The surface this binder covers is a helical face with hydrophobic side chains at one end and basic ones at the other, bordered by loops and β-strands. It belongs to a cyanobacterial HicB family antitoxin of a type II toxin-antitoxin system, and the binder is a nanobody. All structures and binding effects described here are computed, and none has been measured.

Target: MLEYKGYTAEIEVDIQAGVLHGRVRDIQDVVTFEAETAAELERKFRRCIDVYLEFCQETQQEPNRPGLQPDSKTIALKATPDLCRAADHAGKSIDSWAQDVLSEAARRSLEPFA

Starting nanobody: QVQLVESGGGLVQAGDSLRLSCAASGRLAFAPIMGWFRQAPGKERERVASIDLIEDTIDYADSVKGRFTISRDNAKRTLYLQMNTLKPEDTAVYYCAAYPYYPDGYWGQGTQVTVSS

This is the structural model for those sequences.
Amino acid sequence: MLEYKGYTAEIEVDIQAGVLHGRVRDIQDVVTFEAETAAELERKFRRCIDVYLEFCQETQQEPNRPGLQPDSKTIALKATPDLCRAADHAGKSIDSWAQDVLSEAARRSLEPFA
Amino acid sequence: QVQLVESGGGLVQAGDSLRLSCAASGRLAFAPIMGWFRQAPGKERERVASIDLIEDTIDYADSVKGRFTISRDNAKRTLYLQMNTLKPEDTAVYYCAAYPYYPDGYWGQGTQVTVSS
Repeated sequence: MLEYKGYTAEIEVDIQAGVLHGRVRDIQDVVTFEAETAAELERKFRRCIDVYLEFCQETQQEPNRPGLQPDSKTIALKATPDLCRAADHAGKSIDSWAQDVLSEAARRSLEPFA
Repeated sequence: QVQLVESGGGLVQAGDSLRLSCAASGRLAFAPIMGWFRQAPGKERERVASIDLIEDTIDYADSVKGRFTISRDNAKRTLYLQMNTLKPEDTAVYYCAAYPYYPDGYWGQGTQVTVSS
């Protein structure tokens, strides 16, 4: 798994174009990169994050950080068959699916009623 | 919301110069990978010039090398295309784009450049 300065990335393989497409996870900003080989992948990812942070500084914008706060707590969930099937149906890992569902439920719980 | 708005197009004579601007509004609309593209009537959209800060490259289409210059001003969140020695074949709608080859890319509405002989 790629990690750098607290950021992680999703990687998609495009076999026909011969490239690996990366997108930084868990931030609202769109930050992407491309590598032609797996050997270059970490260098391109690190460079992408450094450019993003420098660009935010130059434009006086606060860089997005992944949704977890430094003092955030981790919860553990038992992966039941239904949870695994739901994640597979959505095309996500169980961890990614659960995070998305719980985050959405939390947002709904915090929304004021109109 | 992210918006790219092109300006500076118009009608000019062959040999003239124009400077196109692309103003980016919204958070991080001014991306590390940006470019200018154009589409003439009846033709496919083609890349004119691009800046990629991640690869640290600037690329031009062969048809504009030596005549066009892409540049960016991060403080103003503006991408520029300086077009010198314009030719009738440069007539097209010019588009500004951020991350043009990615699913999450953004495109402006375009600005018309018409070069008369």

Residues are numbered sequentially along each chain, without an antibody numbering scheme. At the outset, CDR1 lies over target F55 and the nearby loops, CDR2 meets the helix around target R47, and CDR3 reaches toward target T32. Each step is compared with the reference, the best design so far.

Step 1 makes the substitutions L28Y and P103Y. In CDR1, L28 rests against target F55 and hydrogen-bonds through its backbone to target Q61, while P103 in CDR3 has no lasting contact. The pair is expected to enhance affinity greatly and becomes the reference. Y28 keeps those contacts and adds target T59, and Y103 lies against target R23 and T32. The rings probably cover more surface, though this step cannot divide the credit.

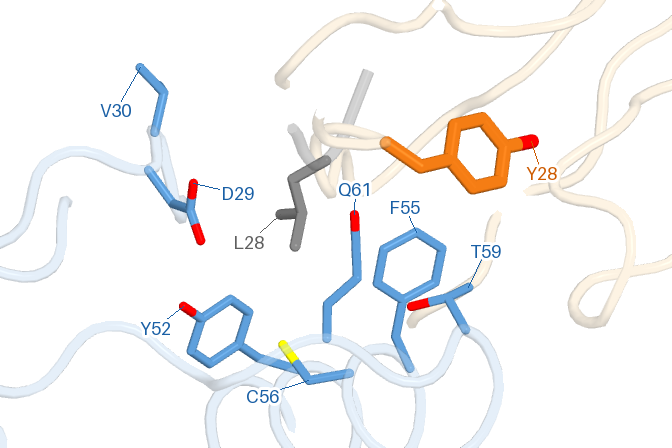
L28Y near target F55, T59 and Q61, with the old side chain gray, the new one orange and target residues blue. These views use one predicted model apiece and draw its polar contacts as dashes; a bond that most other predictions lack is treated as absent in the text.

Step 2 applies Y28L, taking away the ring that touches target F55 and T59. The variant ranks lower, so tyrosine stays. Leucine retains F55 but loses T59, and binder M34 also parts from F55. With Y103 held constant, this shows that Y28 makes its own contribution, plausibly through broader aromatic packing.

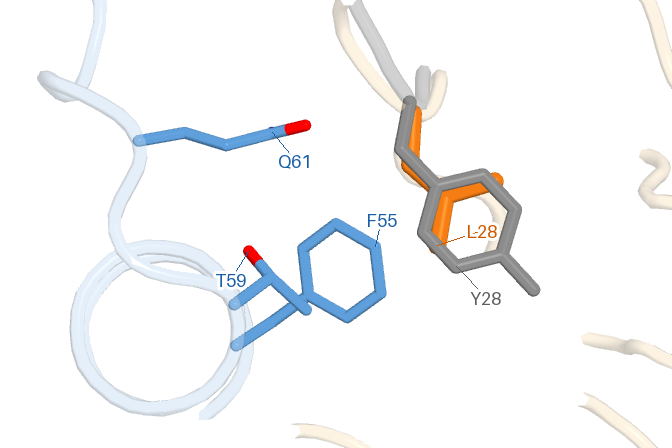
Y28L beside target F55, T59 and Q61.

Step 3 combines F30L, Y102L and D104L. Binder F30 sits among target V31, V51, Y52 and F55. Y102 lies on target H21 and T32 and hydrogen-bonds to the backbone of G22 and R23, while D104 has no stable partner. Predicted binding is improved, and all three substitutions are carried forward. The pose shifts, with L30 only grazing target F55, L102 brushing target D14 and E34, and L104 still lacking a partner. Binder Y28 gives up target T59 and Q61 but gains V31, so the benefit may come from the overall reseating.

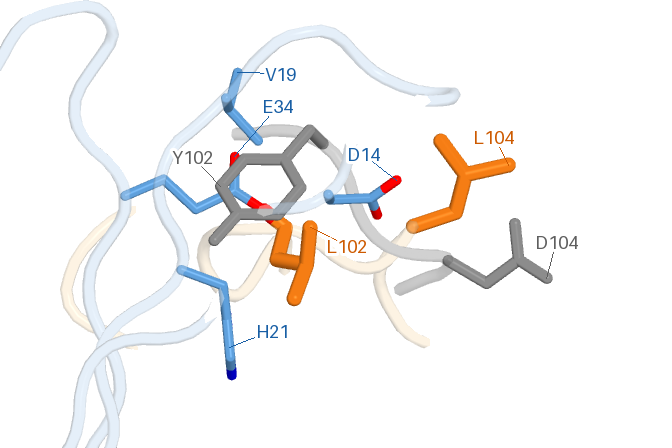
Y102L and D104L near target D14, H21 and E34, with the old binder laid onto the new pose.

Step 4 pairs I54P with Y101F. In CDR2, I54 nestles against target K44, R47 and C48, whereas Y101 in CDR3 just brushes target T32. By the model, this variant is far less likely to bind, and it is dropped. No reliable pose emerges. Proline may distort CDR2, but the loss of the tyrosine hydroxyl could also matter.

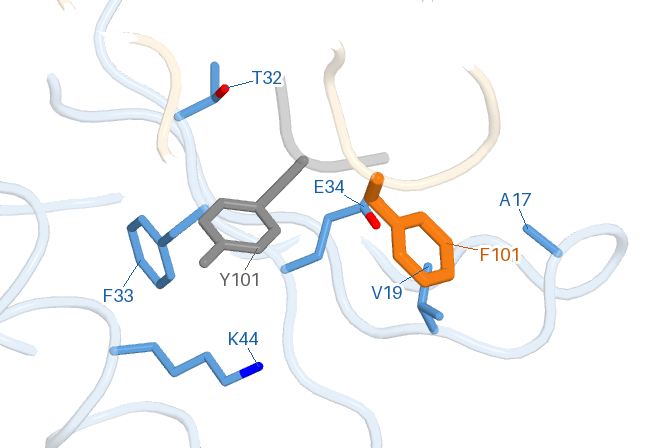
Y101F near target T32, F33 and E34, overlaid on the reference pose.

Step 5 is L102R, at a leucine in only faint contact with target D14 and E34. Predicted binding is essentially unchanged, and the reference stands. Arginine forms a salt bridge with E34, but an exposed ion pair may only just repay the cost of shedding water and ordering a long side chain.

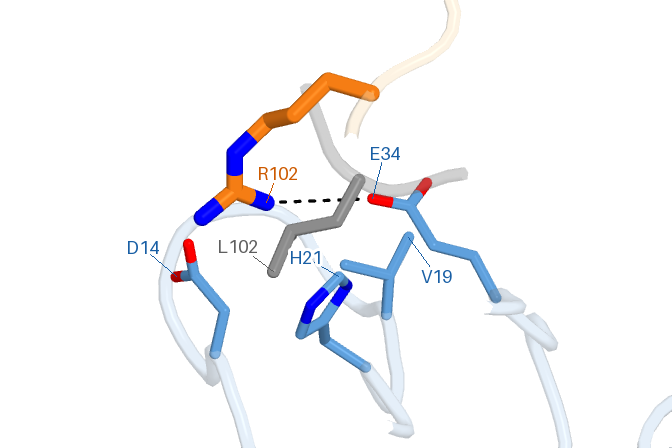
L102R beside target D14, H21 and E34.

Step 6 tests I54Q alone, again replacing the side chain that meets target K44, R47 and C48. It is predicted to be severely damaging and is discarded. The complex has no convincing arrangement. Branched, nonpolar isoleucine probably fits against the cysteine and the aliphatic stems of the basic residues better than a polar amide can.

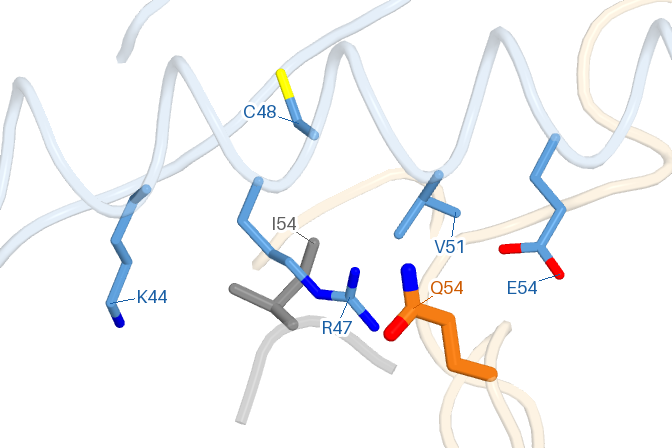
I54Q near target K44, R47 and C48, overlaid on the reference pose.

Step 7 brings together Y28H and Y101F. Binder Y28 now lies against target V31, Y52 and F55, and Y101 skims target T32. The design ranks far lower and is set aside, with its placement uncertain. A smaller, more polar histidine may fill the hydrophobic patch poorly, although either substitution could be responsible.

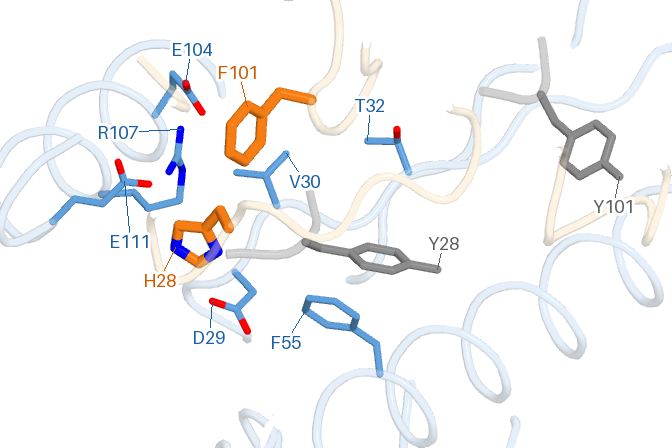
Y28H and Y101F, with target D29, V30, T32 and F55 among the residues drawn.

Step 8 introduces Y28R, Y101S and L102V. The first replaces the ring on target V31, Y52 and F55, and the others alter light contacts with target T32, D14 and E34. Predicted binding is sharply reduced, leaving the reference in place. No pose is well supported. A charge in the hydrophobic patch is one plausible cause, but it is not isolated.

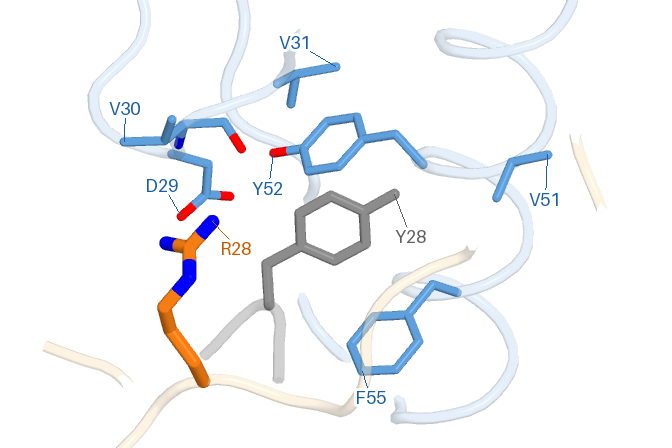
Y28R near target V31, Y52 and F55, overlaid on the reference pose.

Step 9 makes R27L in CDR1. This arginine forms a salt bridge with target D29 and hydrogen-bonds to the backbone of target E62, while its own backbone bonds to target Q61. The substitution is expected to reduce affinity greatly and is not kept. The model finds no dependable pose, probably because leucine supplies neither the charge nor the side-chain hydrogen bonds that hold these loops.

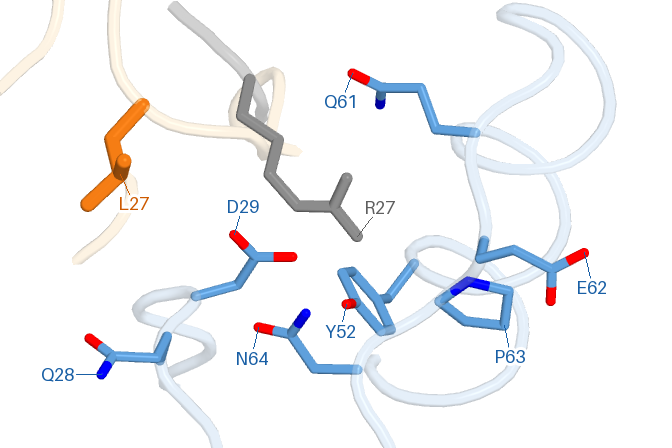
R27L near target D29, Q61 and E62, overlaid on the reference pose.

Step 10 combines Y28M, L30I and L102Y. Binder Y28 covers target V31, Y52 and F55, L30 grazes F55, and L102 skims target D14 and E34. The variant ranks much lower and is rejected, with no trustworthy pose. Flexible methionine may be a poor stand-in for the ring, though the other substitutions cloud that inference.

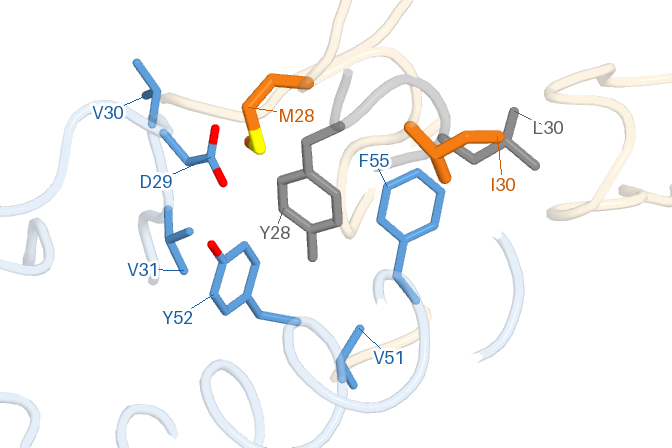
Y28M and L30I beside target V31, V51, Y52 and F55.

Step 11 applies E55D, Y101L and L102Y. Binder E55 forms salt bridges with target R43 and K44, while the CDR3 residues lightly touch target T32, D14 and E34. Together the substitutions are predicted to be highly damaging, so the reference holds. The pose is unresolved. Aspartate keeps the charge but may lack the reach, and the CDR3 changes could equally be at fault.

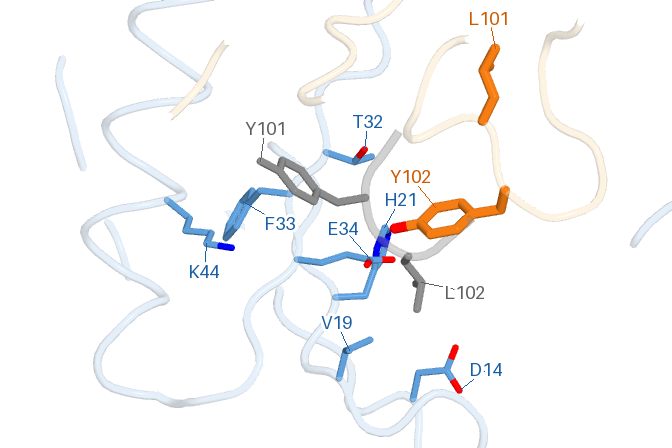
L102Y and Y101L near target D14, T32 and E34, overlaid on the reference pose.

Step 12 pairs A29L with L102T. Binder A29 has only marginal contact with target F55, as L102 does with target D14 and E34. The model makes this design much less likely to bind, and it is dropped. L29 meets target V30 and T102 hydrogen-bonds to E34, while binder P32 loses target V51 and framework R77 loses target T59. These mixed changes do not explain so large a fall.

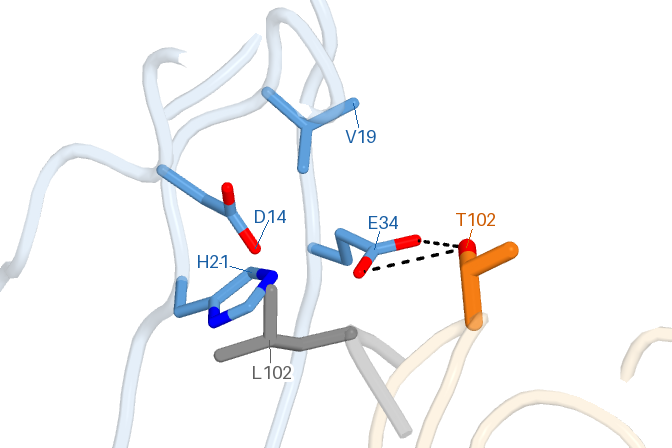
L102T beside target D14, H21 and E34.

Step 13 introduces Y28P and L53R. Binder Y28 rests on target V31, Y52 and F55, and L53 in CDR2 touches target V51 and bonds through its backbone to target R47. Predicted binding is greatly reduced, and neither substitution is retained. Without a credible pose, both the missing ring and a positive charge near R47 remain possible causes.

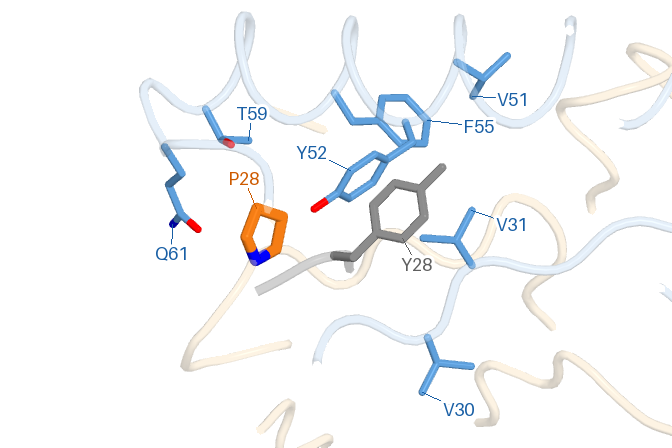
Y28P beside target V31, Y52 and F55.

Step 14 makes I54M and D56T. Binder I54 sits against target K44, R47 and C48, and binder D56 forms a salt bridge with R47. The pair is expected to reduce affinity sharply and is discarded. No clear pose is found. Threonine cannot supply the charge and methionine may fit less snugly, but their effects cannot be separated.

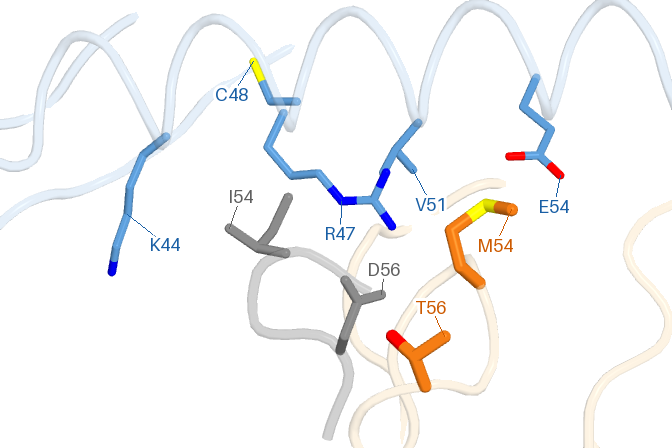
I54M and D56T near target K44, R47 and C48, overlaid on the reference pose.

Step 15 is L102S, replacing the leucine that skims target D14 and E34. It is predicted to be advantageous and becomes the reference. Serine hydrogen-bonds to E34, and a small polar group plausibly suits this acidic edge. Arginine and threonine also reached E34 without a gain, threonine alongside A29L, so that contact alone guarantees nothing.

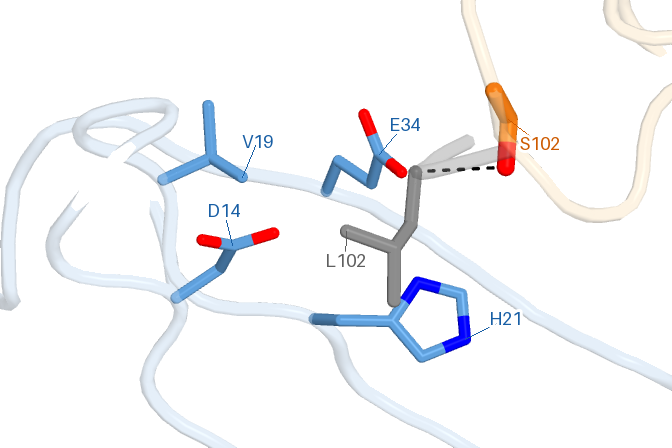
L102S beside target D14, H21 and E34.

Step 16 combines R27I and L30F. Binder R27 engages target D29, Q61 and E62, and L30 now rests on target F55. This variant ranks far lower and is not adopted. Its pose is indeterminate. Loss of the arginine is the likely cause, given step 9, although the phenylalanine may contribute.

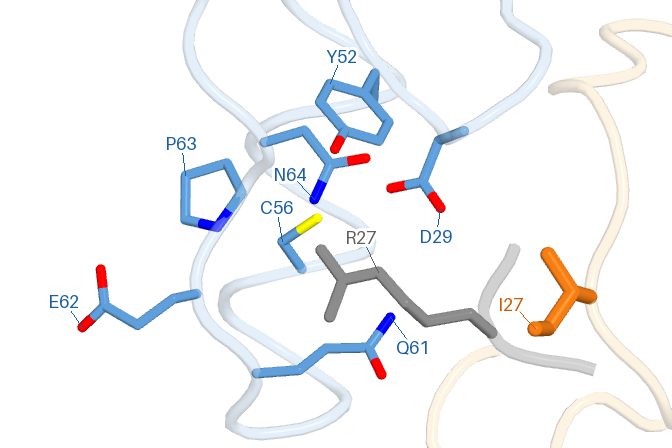
R27I near target D29, Q61 and E62, overlaid on the reference pose.

Step 17 makes Y101G, at a tyrosine with no persistent target contact in this reference. Predicted binding is much reduced, so Y101 stays. Glycine lies only loosely against target E34, and the contacts do not account for the loss. Tyrosine may help shape CDR3, which would fit the poor showing of every variant that replaces it.

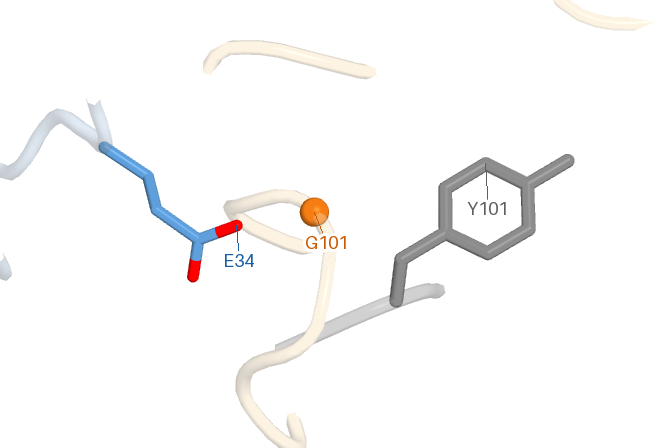
Y101G beside target E34.

Step 18 pairs L53G with E55Q. Binder L53 touches target V51 and bonds through its backbone to target R47, while binder E55 pairs with target R43 and K44. The combination is far less likely to bind, by the model, and is rejected. It yields no reliable pose, perhaps because it removes hydrophobic packing and a complementary charge together.

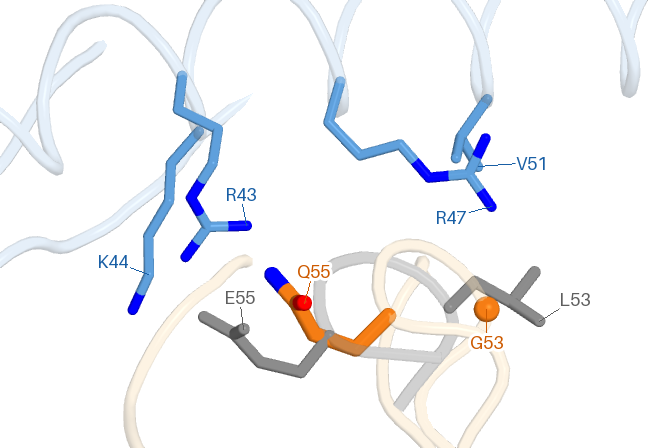
E55Q and L53G near target R43, K44, R47 and V51, overlaid on the reference pose.

The best design overall comes from step 15 and carries L28Y, F30L, Y102S, P103Y and D104L. It ranks far higher than the start, and its predicted interface is moderately confident.

Final nanobody: QVQLVESGGGLVQAGDSLRLSCAASGRYALAPIMGWFRQAPGKERERVASIDLIEDTIDYADSVKGRFTISRDNAKRTLYLQMNTLKPEDTAVYYCAAYPYSYLGYWGQGTQVTVSS

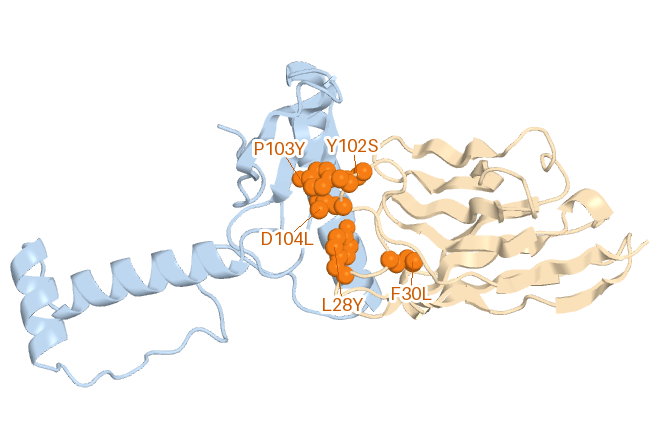
The final complex, with the target pale blue, the binder pale orange and the side chains that differ from the start as orange spheres.

Against this target, the predictions favor arginine at binder position 27 to engage target D29 and E62, tyrosine at 28 over target V31, Y52 and F55, and isoleucine at 54 against target K44, R47 and C48. They also favor serine at 102 beside target E34, and keeping Y101 despite its scant contact.

Other preferences rest on combined substitutions and are less certain. Binder E55 and D56 offer negative charge to target R43, K44 and R47. Binder L30 and L53 supply nonpolar contact with target F55 and V51, while Y103 and L104 finish against target H21.

The predictions argue against an aliphatic residue at 27, loss of the ring at 28, a polar replacement at 54 and glycine at 101. They also caution against stripping the acidic side chains from CDR2, and against assuming that an added salt bridge or hydrogen bond makes a better design.